# Design review: a minibinder against a Chitinophaga DUF4382 domain-containing protein

Target sequence: MRQLIALAGILLLISACKHDDNEPIRKFTSFQVDSLIVLAEDPTAVLTPANLTDNDATNDYPVLNILATGNHDETVQFSLISETENIQTGDYSSTIYGNAFQLGFAGLDYNLQANFNYGTLNLHITKVIDTLIEGSFDGELVDTTGTISPKPLVKGFLRVVFKRDTL

Starting binder: MSDDARIARATVRDADGRAREAEAVVFEDDDDGVEAIQVLSDPDPDDPDVSREIDGITLSMPQSALDDVESVTVERDGDDVTVTLSDE

Predicted complex (target, then binder):
């Protein structure tokens, strides 16, 4: 009786671990560029705190950097300026200097981008729960080499969990 | 900017009446309802996701799931959606 109870207890623990409802939420970014669909799983997201103790004004705001690899080896990057160390819902569009999006393709020498100087990124963070961020985005991407015409960016979605960097 | 994008549980019904569940990104307009659904699938280089507009709805899902589809109906049940694909 005791040995059966102990064995059943061990089996229940193993089953609970295998049936783990607290598995990490799916983290990804997806979007469409012209007719190309990009899905990038498990982005790396790091919030770098502001550094107000050096003479470099370019790091006086927290920056959320998001990096991901698309399913066809695309390189996906966001840089988003936060007003505070606590990222908030709101507008992170390229009309604000420092907010940027970049898309690269394996084996090609051009990048598509949207930033303050080139293209347009409209990005809205719609949910923040601790370190979990969701948002939607669209815009227009511009080739930095002039090889191809600007491309529409549509149906953008991201869900990431960021880590806070240390100074 | 996409208007309202959210994650939802989707039930996808094929033309044979078979159903499967998946996560999806649902793009909605307050005035126009559901405009797009991206069904989240595991990547398959031999069956890549494609985008098709059918009945005014942009669907993103594996190419094989859309090859013979002629119409689509999307129904909302709270936060969930049901996508019904038809070959007619």
């Amino acid at each position: 009786m005791r040995q059966l109870i102990a064995l059943a207890g061990i089996l229940l623990l193993i089953s609970a671990c295998k049936h783990d409802d607290n598995e990490p939420i799916r983290k990804f970014t997806s979007f469409q560029v012209d007719s190309l669909i990009v899905l990038a799983e498990d982005p790396t997201a790091v919030l770098t705190p502001a550094n107000l103790t050096d003479n470099d004004a370019t790091n006086d705001y927290p920056v959320l950097n998001i990096l991901a690899t698309g399913n066809h080896d695309e390189t996906v990057q966001f840089s988003l300026i936060s007003e505070t160390e606590n990222i908030q819902t709101g507008d992170y569009s390229s009309t604000i200097y420092g907010n940027a999006f970049q898309l690269g393709f394996a084996g090609l020498d051009y990048n598509l981008q949207a930033n303050f100087n080139y293209g347009t990124l409209n990005l809205h963070i719609t949910k923040v729960i601790d370190t979990l961020i969701e948002g939607s985005f669209d815009g227009e991407l511009v080739d930095t080499t002039g090889t191809i015409s600007p491309k529409p960016l549509v149906k953008g979605f991201l869900r990431v969990v960021f880590k806070r960097d240390t100074l | 900017m996409s208007d309202d994008a959210r994650i939802a549980r989707a039930t996808v019904r094929d033309a044979d009446g078979r159903a499967r569940e998946a996560e999806a990104v649902v793009f909605e307009d307050d005035d126009d309802g559901v405009e797009a659904i991206q069904v989240l699938s595991d990547p398959d280089p031999d069956d890549p996701d494609v985008s098709r507009e059918i009945d005014g709805i942009t669907l993103s899902m594996p190419q094989s799931a859309l090859d013979d589809v002629e119409s689509v109906t999307v129904e909302r049940d709270g936060d969930d959606v049901t996508v019904t694909l038809s070959d007619e």

All structures and binding effects described here are computed rather than measured.

## M1->W/A5->F/F27->D

The binder with M1->W/A5->F/F27->D is predicted to underperform the starting design by a wide margin. Originally, binder M1 rests on target N122 and H124, A5 grazes target S136 and F157, and F27 lies against target K155. The variant enlarges the first two, swaps the ring for a charge, and has no reliable pose to show which change hurts. The start remains the running best.

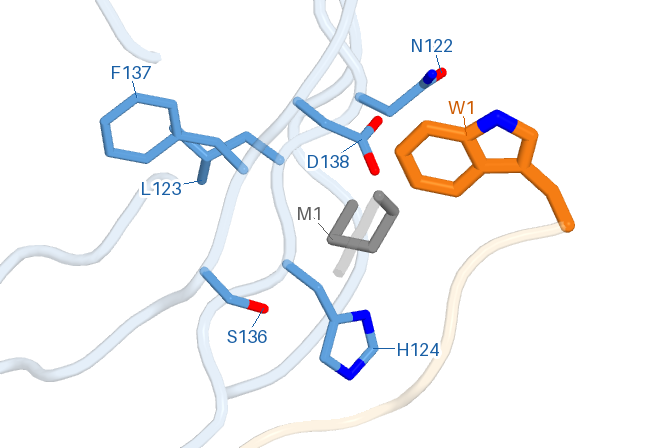
M1->W overlaid on the earlier pose near target N122 and H124, with the old side chain gray, the new one orange and target residues blue. Throughout, dashed lines are the polar contacts of just the one model drawn; the text goes by what most predictions agree on, which may be fewer bonds.

## E23->D/F27->Y

Carrying E23->D/F27->Y, the modelled complex appears less stable than the running best. Binder E23, which only brushes target R26, is shortened, and the ring against target K155 gains a hydroxyl. The variant cannot be placed with confidence, so the cause stays open. Neither change is kept.

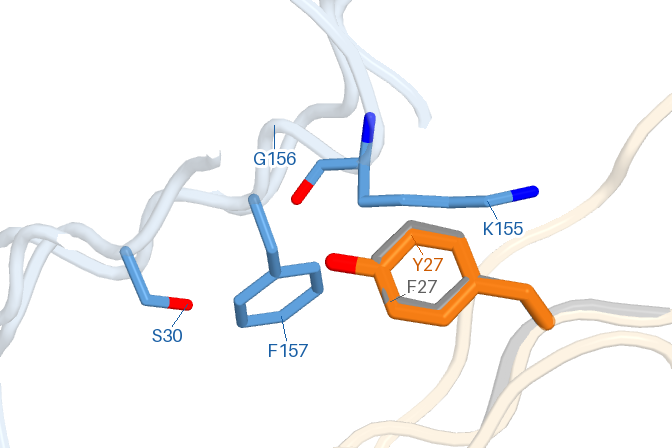
F27->Y overlaid on the earlier pose beside target K155, G156 and F157.

## L40->I/M61->I

The predicted verdict on L40->I/M61->I is an improved binder. Binder I40 keeps leucine's packing against target R26 and F28, reaches target L39 and adds a backbone hydrogen bond to R26. Position 61 has no lasting target contact before or after.

The pose shifts: binder D3 bonds through its backbone to target S136, D4 meets target T126 and E23 forms a salt bridge with target R159, while P43 leaves target N71. Isoleucine's preference for strands may help at either position. Both changes carry forward.

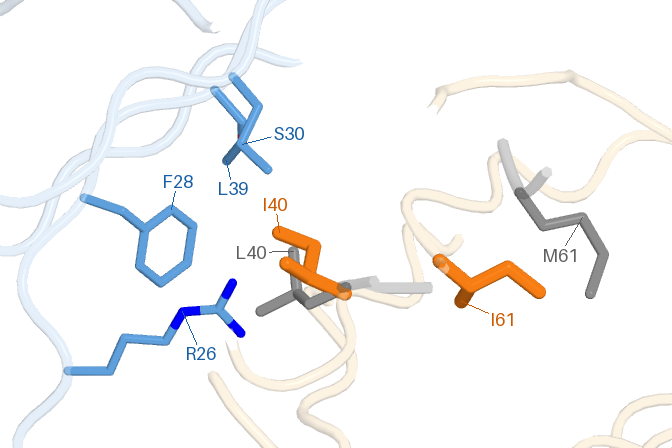
L40->I/M61->I with target R26, F28 and L39.

## D4->H

With D4->H, the binder is predicted to bind far less tightly. Binder D4, in a loop, hydrogen-bonds to target H124 and sits against T126, whereas histidine leaves no dependable pose. This spot probably suits a small, acidic hydrogen-bond acceptor better than a ring. D4 stays.

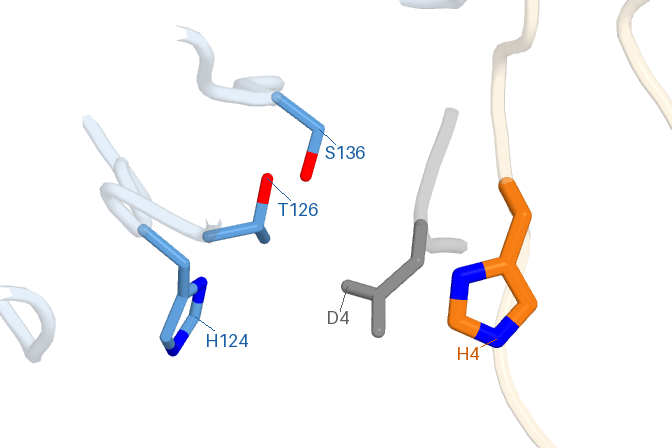
D4->H with target H124, T126 and S136.

## S41->A

The binder with S41->A roughly matches the running best in predicted binding. This strand position hydrogen-bonds to target R26 through its backbone with either side chain, which suggests the hydroxyl is dispensable. The running best is unchanged.

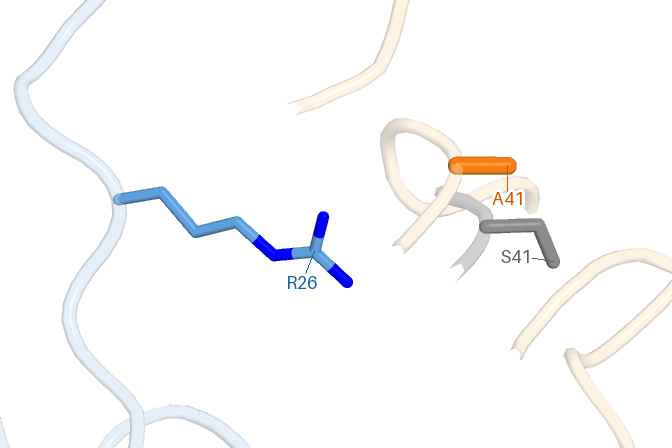
S41->A beside target R26.

## D4->R/I40->L/S41->N

Carrying D4->R/I40->L/S41->N, the computed complex appears far less stable. The changes put a long cation where binder D4 meets target H124 and alter both strand residues bonded to target R26. No trustworthy pose emerges to separate their effects, and all are dropped.

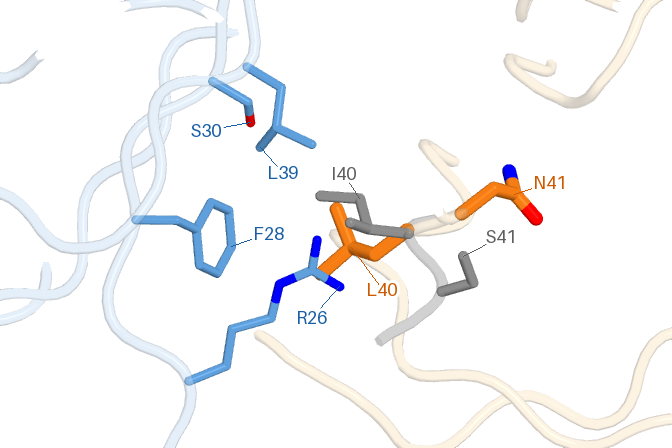
I40->L/S41->N with target R26, F28 and L39.

## V12->I/S41->A

For V12->I/S41->A, the computed verdict is an improved binder. Binder A41 retains the backbone bond to target R26, and strand position 12 makes no steady target contact either way. Binder D49 gains a backbone bond to target N71, while D3 loses its bond to target S136 and E53 its salt bridge to target K155.

Since S41->A alone is neutral, the gain likely comes from V12->I or the pairing, perhaps through the binder's own packing. This variant becomes the running best.

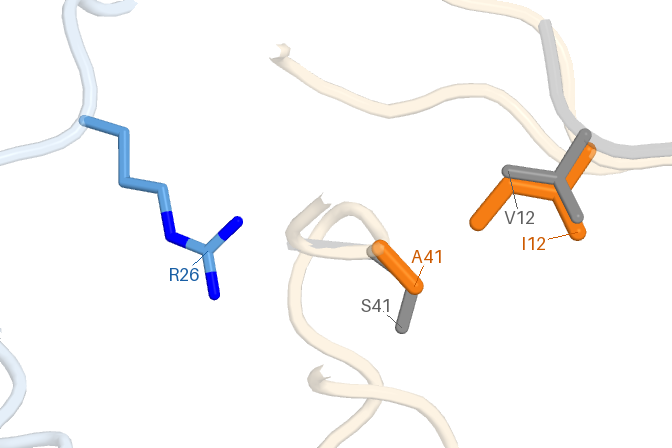
V12->I/S41->A with target R26.

## F27->Y/A36->E

With F27->Y/A36->E, the binder is expected to bind much less tightly. Both positions still touch target K155, and binder Y27 and Q38 gain hydrogen bonds to its backbone, but E36 forms no salt bridge with it. The pose shifts, breaking binder D4's bond to target H124 and lifting V25 off target F28. The new polar contacts apparently do not repay these losses, and the pair is discarded.

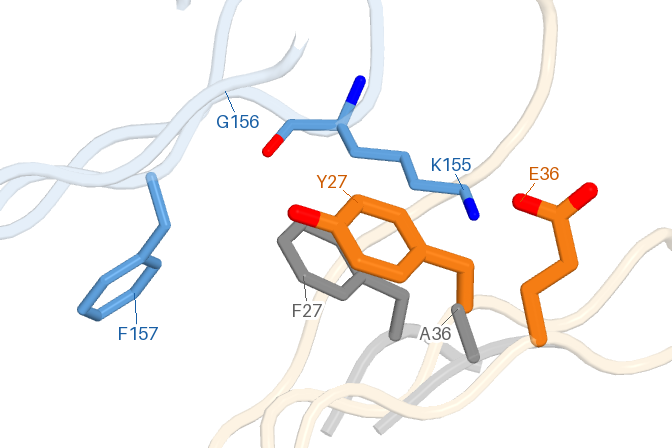
F27->Y/A36->E with target K155, G156 and F157.

## I40->M/D42->N

The binder with I40->M/D42->N is predicted to be about level with the running best. Binder M40 covers target R26 and F28 but gives up L39 and the backbone bond, while position 42 still just skims R26. Binder I7 gains contact with target F28, possibly offsetting these losses and that of D4's bond to target H124. Neither change is adopted.

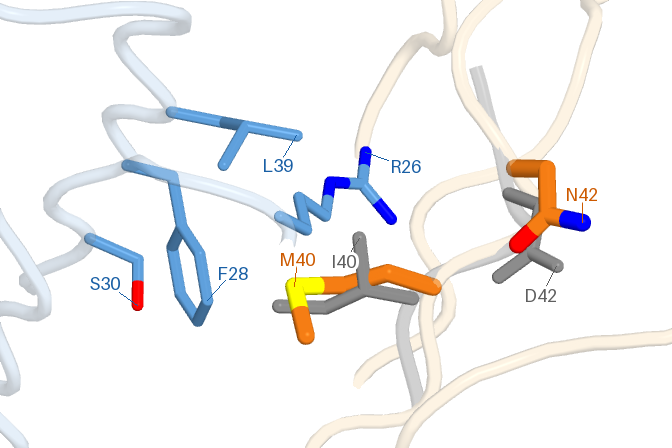
I40->M/D42->N with target R26, F28 and L39.

## I40->W/D42->E/S60->Y

Carrying I40->W/D42->E/S60->Y, the modelled complex appears much less stable. Binder W40 loses target L39, E42 drifts from target R26, and Y60 spreads over target S30, I37 and L39, where serine hardly reached L39.

The added bulk plausibly drives the accompanying pose shift. Binder E53 regains target K155, but D4, V25 and D49 lose links to target H124, F28 and N71, respectively. The running best stands.

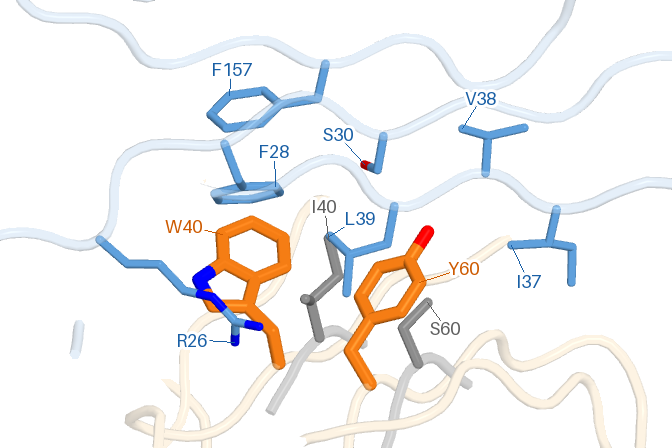
I40->W/S60->Y with target R26, F28, S30, I37 and L39.

## D49->L

The prediction for D49->L is an improved binder. Binder D49 has a salt bridge to target R26 and a backbone bond to N71, but lies near the like charge of target E41. Leucine touches these residues and target L39 only lightly, so relief of repulsion is a plausible explanation.

Binder Q38 and E53 now engage target K155, while V25 leaves target F28 and I40 leaves target R26. The change is kept.

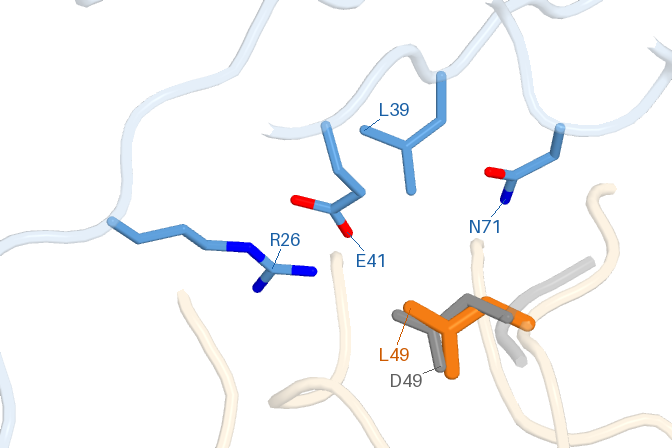
D49->L with target R26, L39, E41 and N71.

## I40->L

With I40->L, the binder is predicted to hold the target far less tightly. Isoleucine lies on target F28 and L39, whereas leucine lies on R26 and F28. Among other rearrangements, binder A41 loses its backbone bond to target R26, D4 leaves target T126, and E23 switches from target R159 to R26. The two side chains are isomers, so shape rather than size seems responsible. I40 stays.

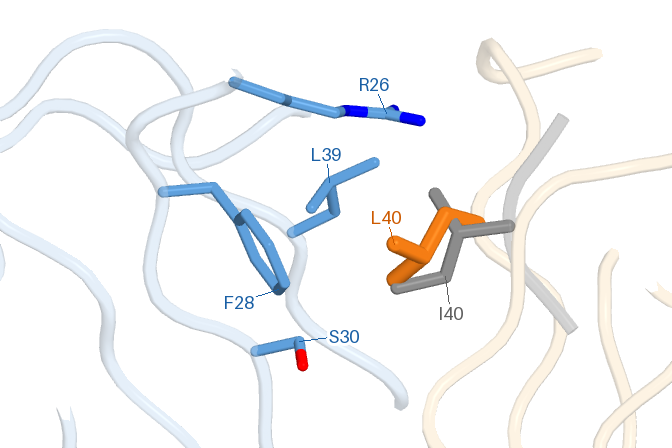
I40->L with target R26, F28 and L39.

## Q38->Y/I40->V

The binder with Q38->Y/I40->V falls far behind the running best in predicted binding. Binder Y38 covers target F28, S30, K155 and F157 but lacks glutamine's hydrogen bond to S30, and V40 trades target L39 for R159. Despite new backbone bonds elsewhere, binder A5 and I7 come off target F157, and D4 off target T126. Losing this N-terminal grip may outweigh the gains. Both changes are dropped.

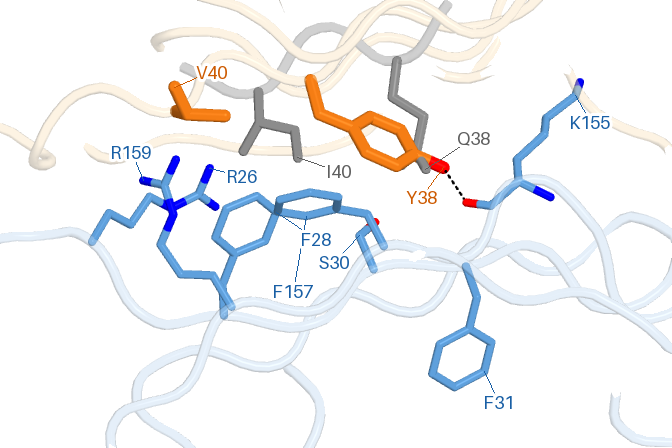
Q38->Y/I40->V with target F28, S30, K155, F157 and R159.

## E23->Y/F27->W/Q38->M

Carrying E23->Y/F27->W/Q38->M, the computed complex appears more stable. Binder Y23 exchanges a salt bridge with target R159 for packing against R26. Binder W27 keeps target K155 and G156 and extends to F157, while M38 rests on target S30 without glutamine's hydrogen bonds. Broader nonpolar contact may more than replace the polar links, though no single change can be credited. All three carry forward.

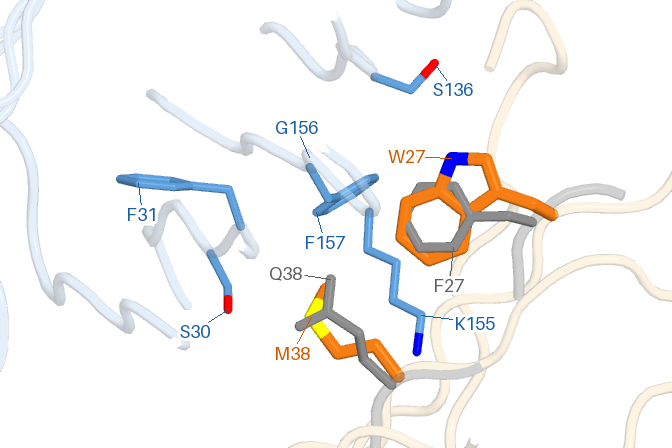
F27->W/Q38->M with target S30, K155, G156 and F157.

## Y23->W/I37->W/S51->L

The predicted verdict on Y23->W/I37->W/S51->L is an impaired binder. Binder W23 stays on target R26. Binder position 37 goes from grazing target K155 to pressing on target S30, F31, I37 and K155, while L51 loses serine's contact with target I37.

The pose moves, perhaps to accommodate the bulk. Binder D4, A5 and V25 gain contacts, but W27 leaves target G156, and A36 and E53 lose their hold on target K155. The variant is set aside.

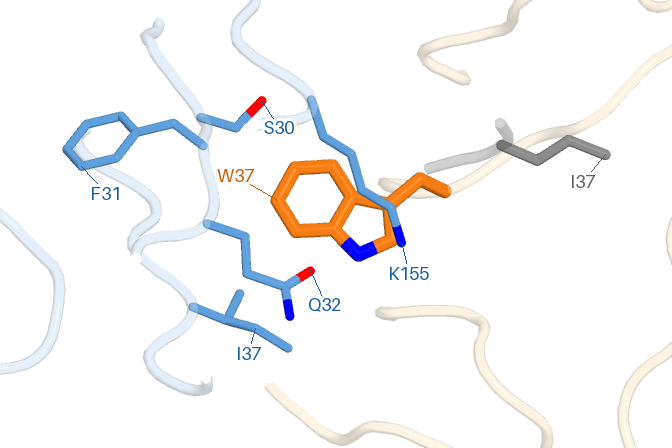
Binder I37->W with target S30, F31, I37 and K155.

## The final design

The overall best carries V12->I/E23->Y/F27->W/Q38->M/L40->I/S41->A/D49->L/M61->I. It is predicted to bind far better than the start, with a confidently modelled interface.

Final binder: MSDDARIARATIRDADGRAREAYAVVWEDDDDGVEAIMVIADPDPDDPLVSREIDGITLSIPQSALDDVESVTVERDGDDVTVTLSDE

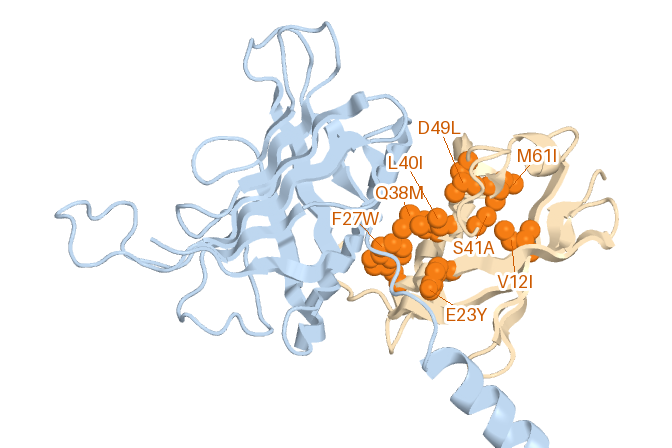
The final complex, with the target pale blue, the binder pale orange and side chains that differ from the start as orange spheres.

## What this target wants

The predictions favor nonpolar cover for the target strands bearing F28, L39 and F157, supplied by binder I7, V25, W27 and I40. At position 40, isoleucine is strongly preferred to leucine, and methionine appears tolerated in a paired change. Binder Y23, W27 and M38 are favored as a set.

Around this patch, they favor a small acid at binder position 4 facing target H124 and T126, and leucine over aspartate at 49 near target E41. Alanine suffices at 41 for the backbone bond to target R26. Binder E53 and T58 provide polar contacts to target Q32 and K155.

The predictions argue against histidine at binder position 4. Less certainly, because the changes come in groups, they also argue against arginine there, aspartate or tyrosine at 27, and large aromatics at 37, 38, 40 or 60. Added local contact is a poor guide when established contacts elsewhere are lost with it.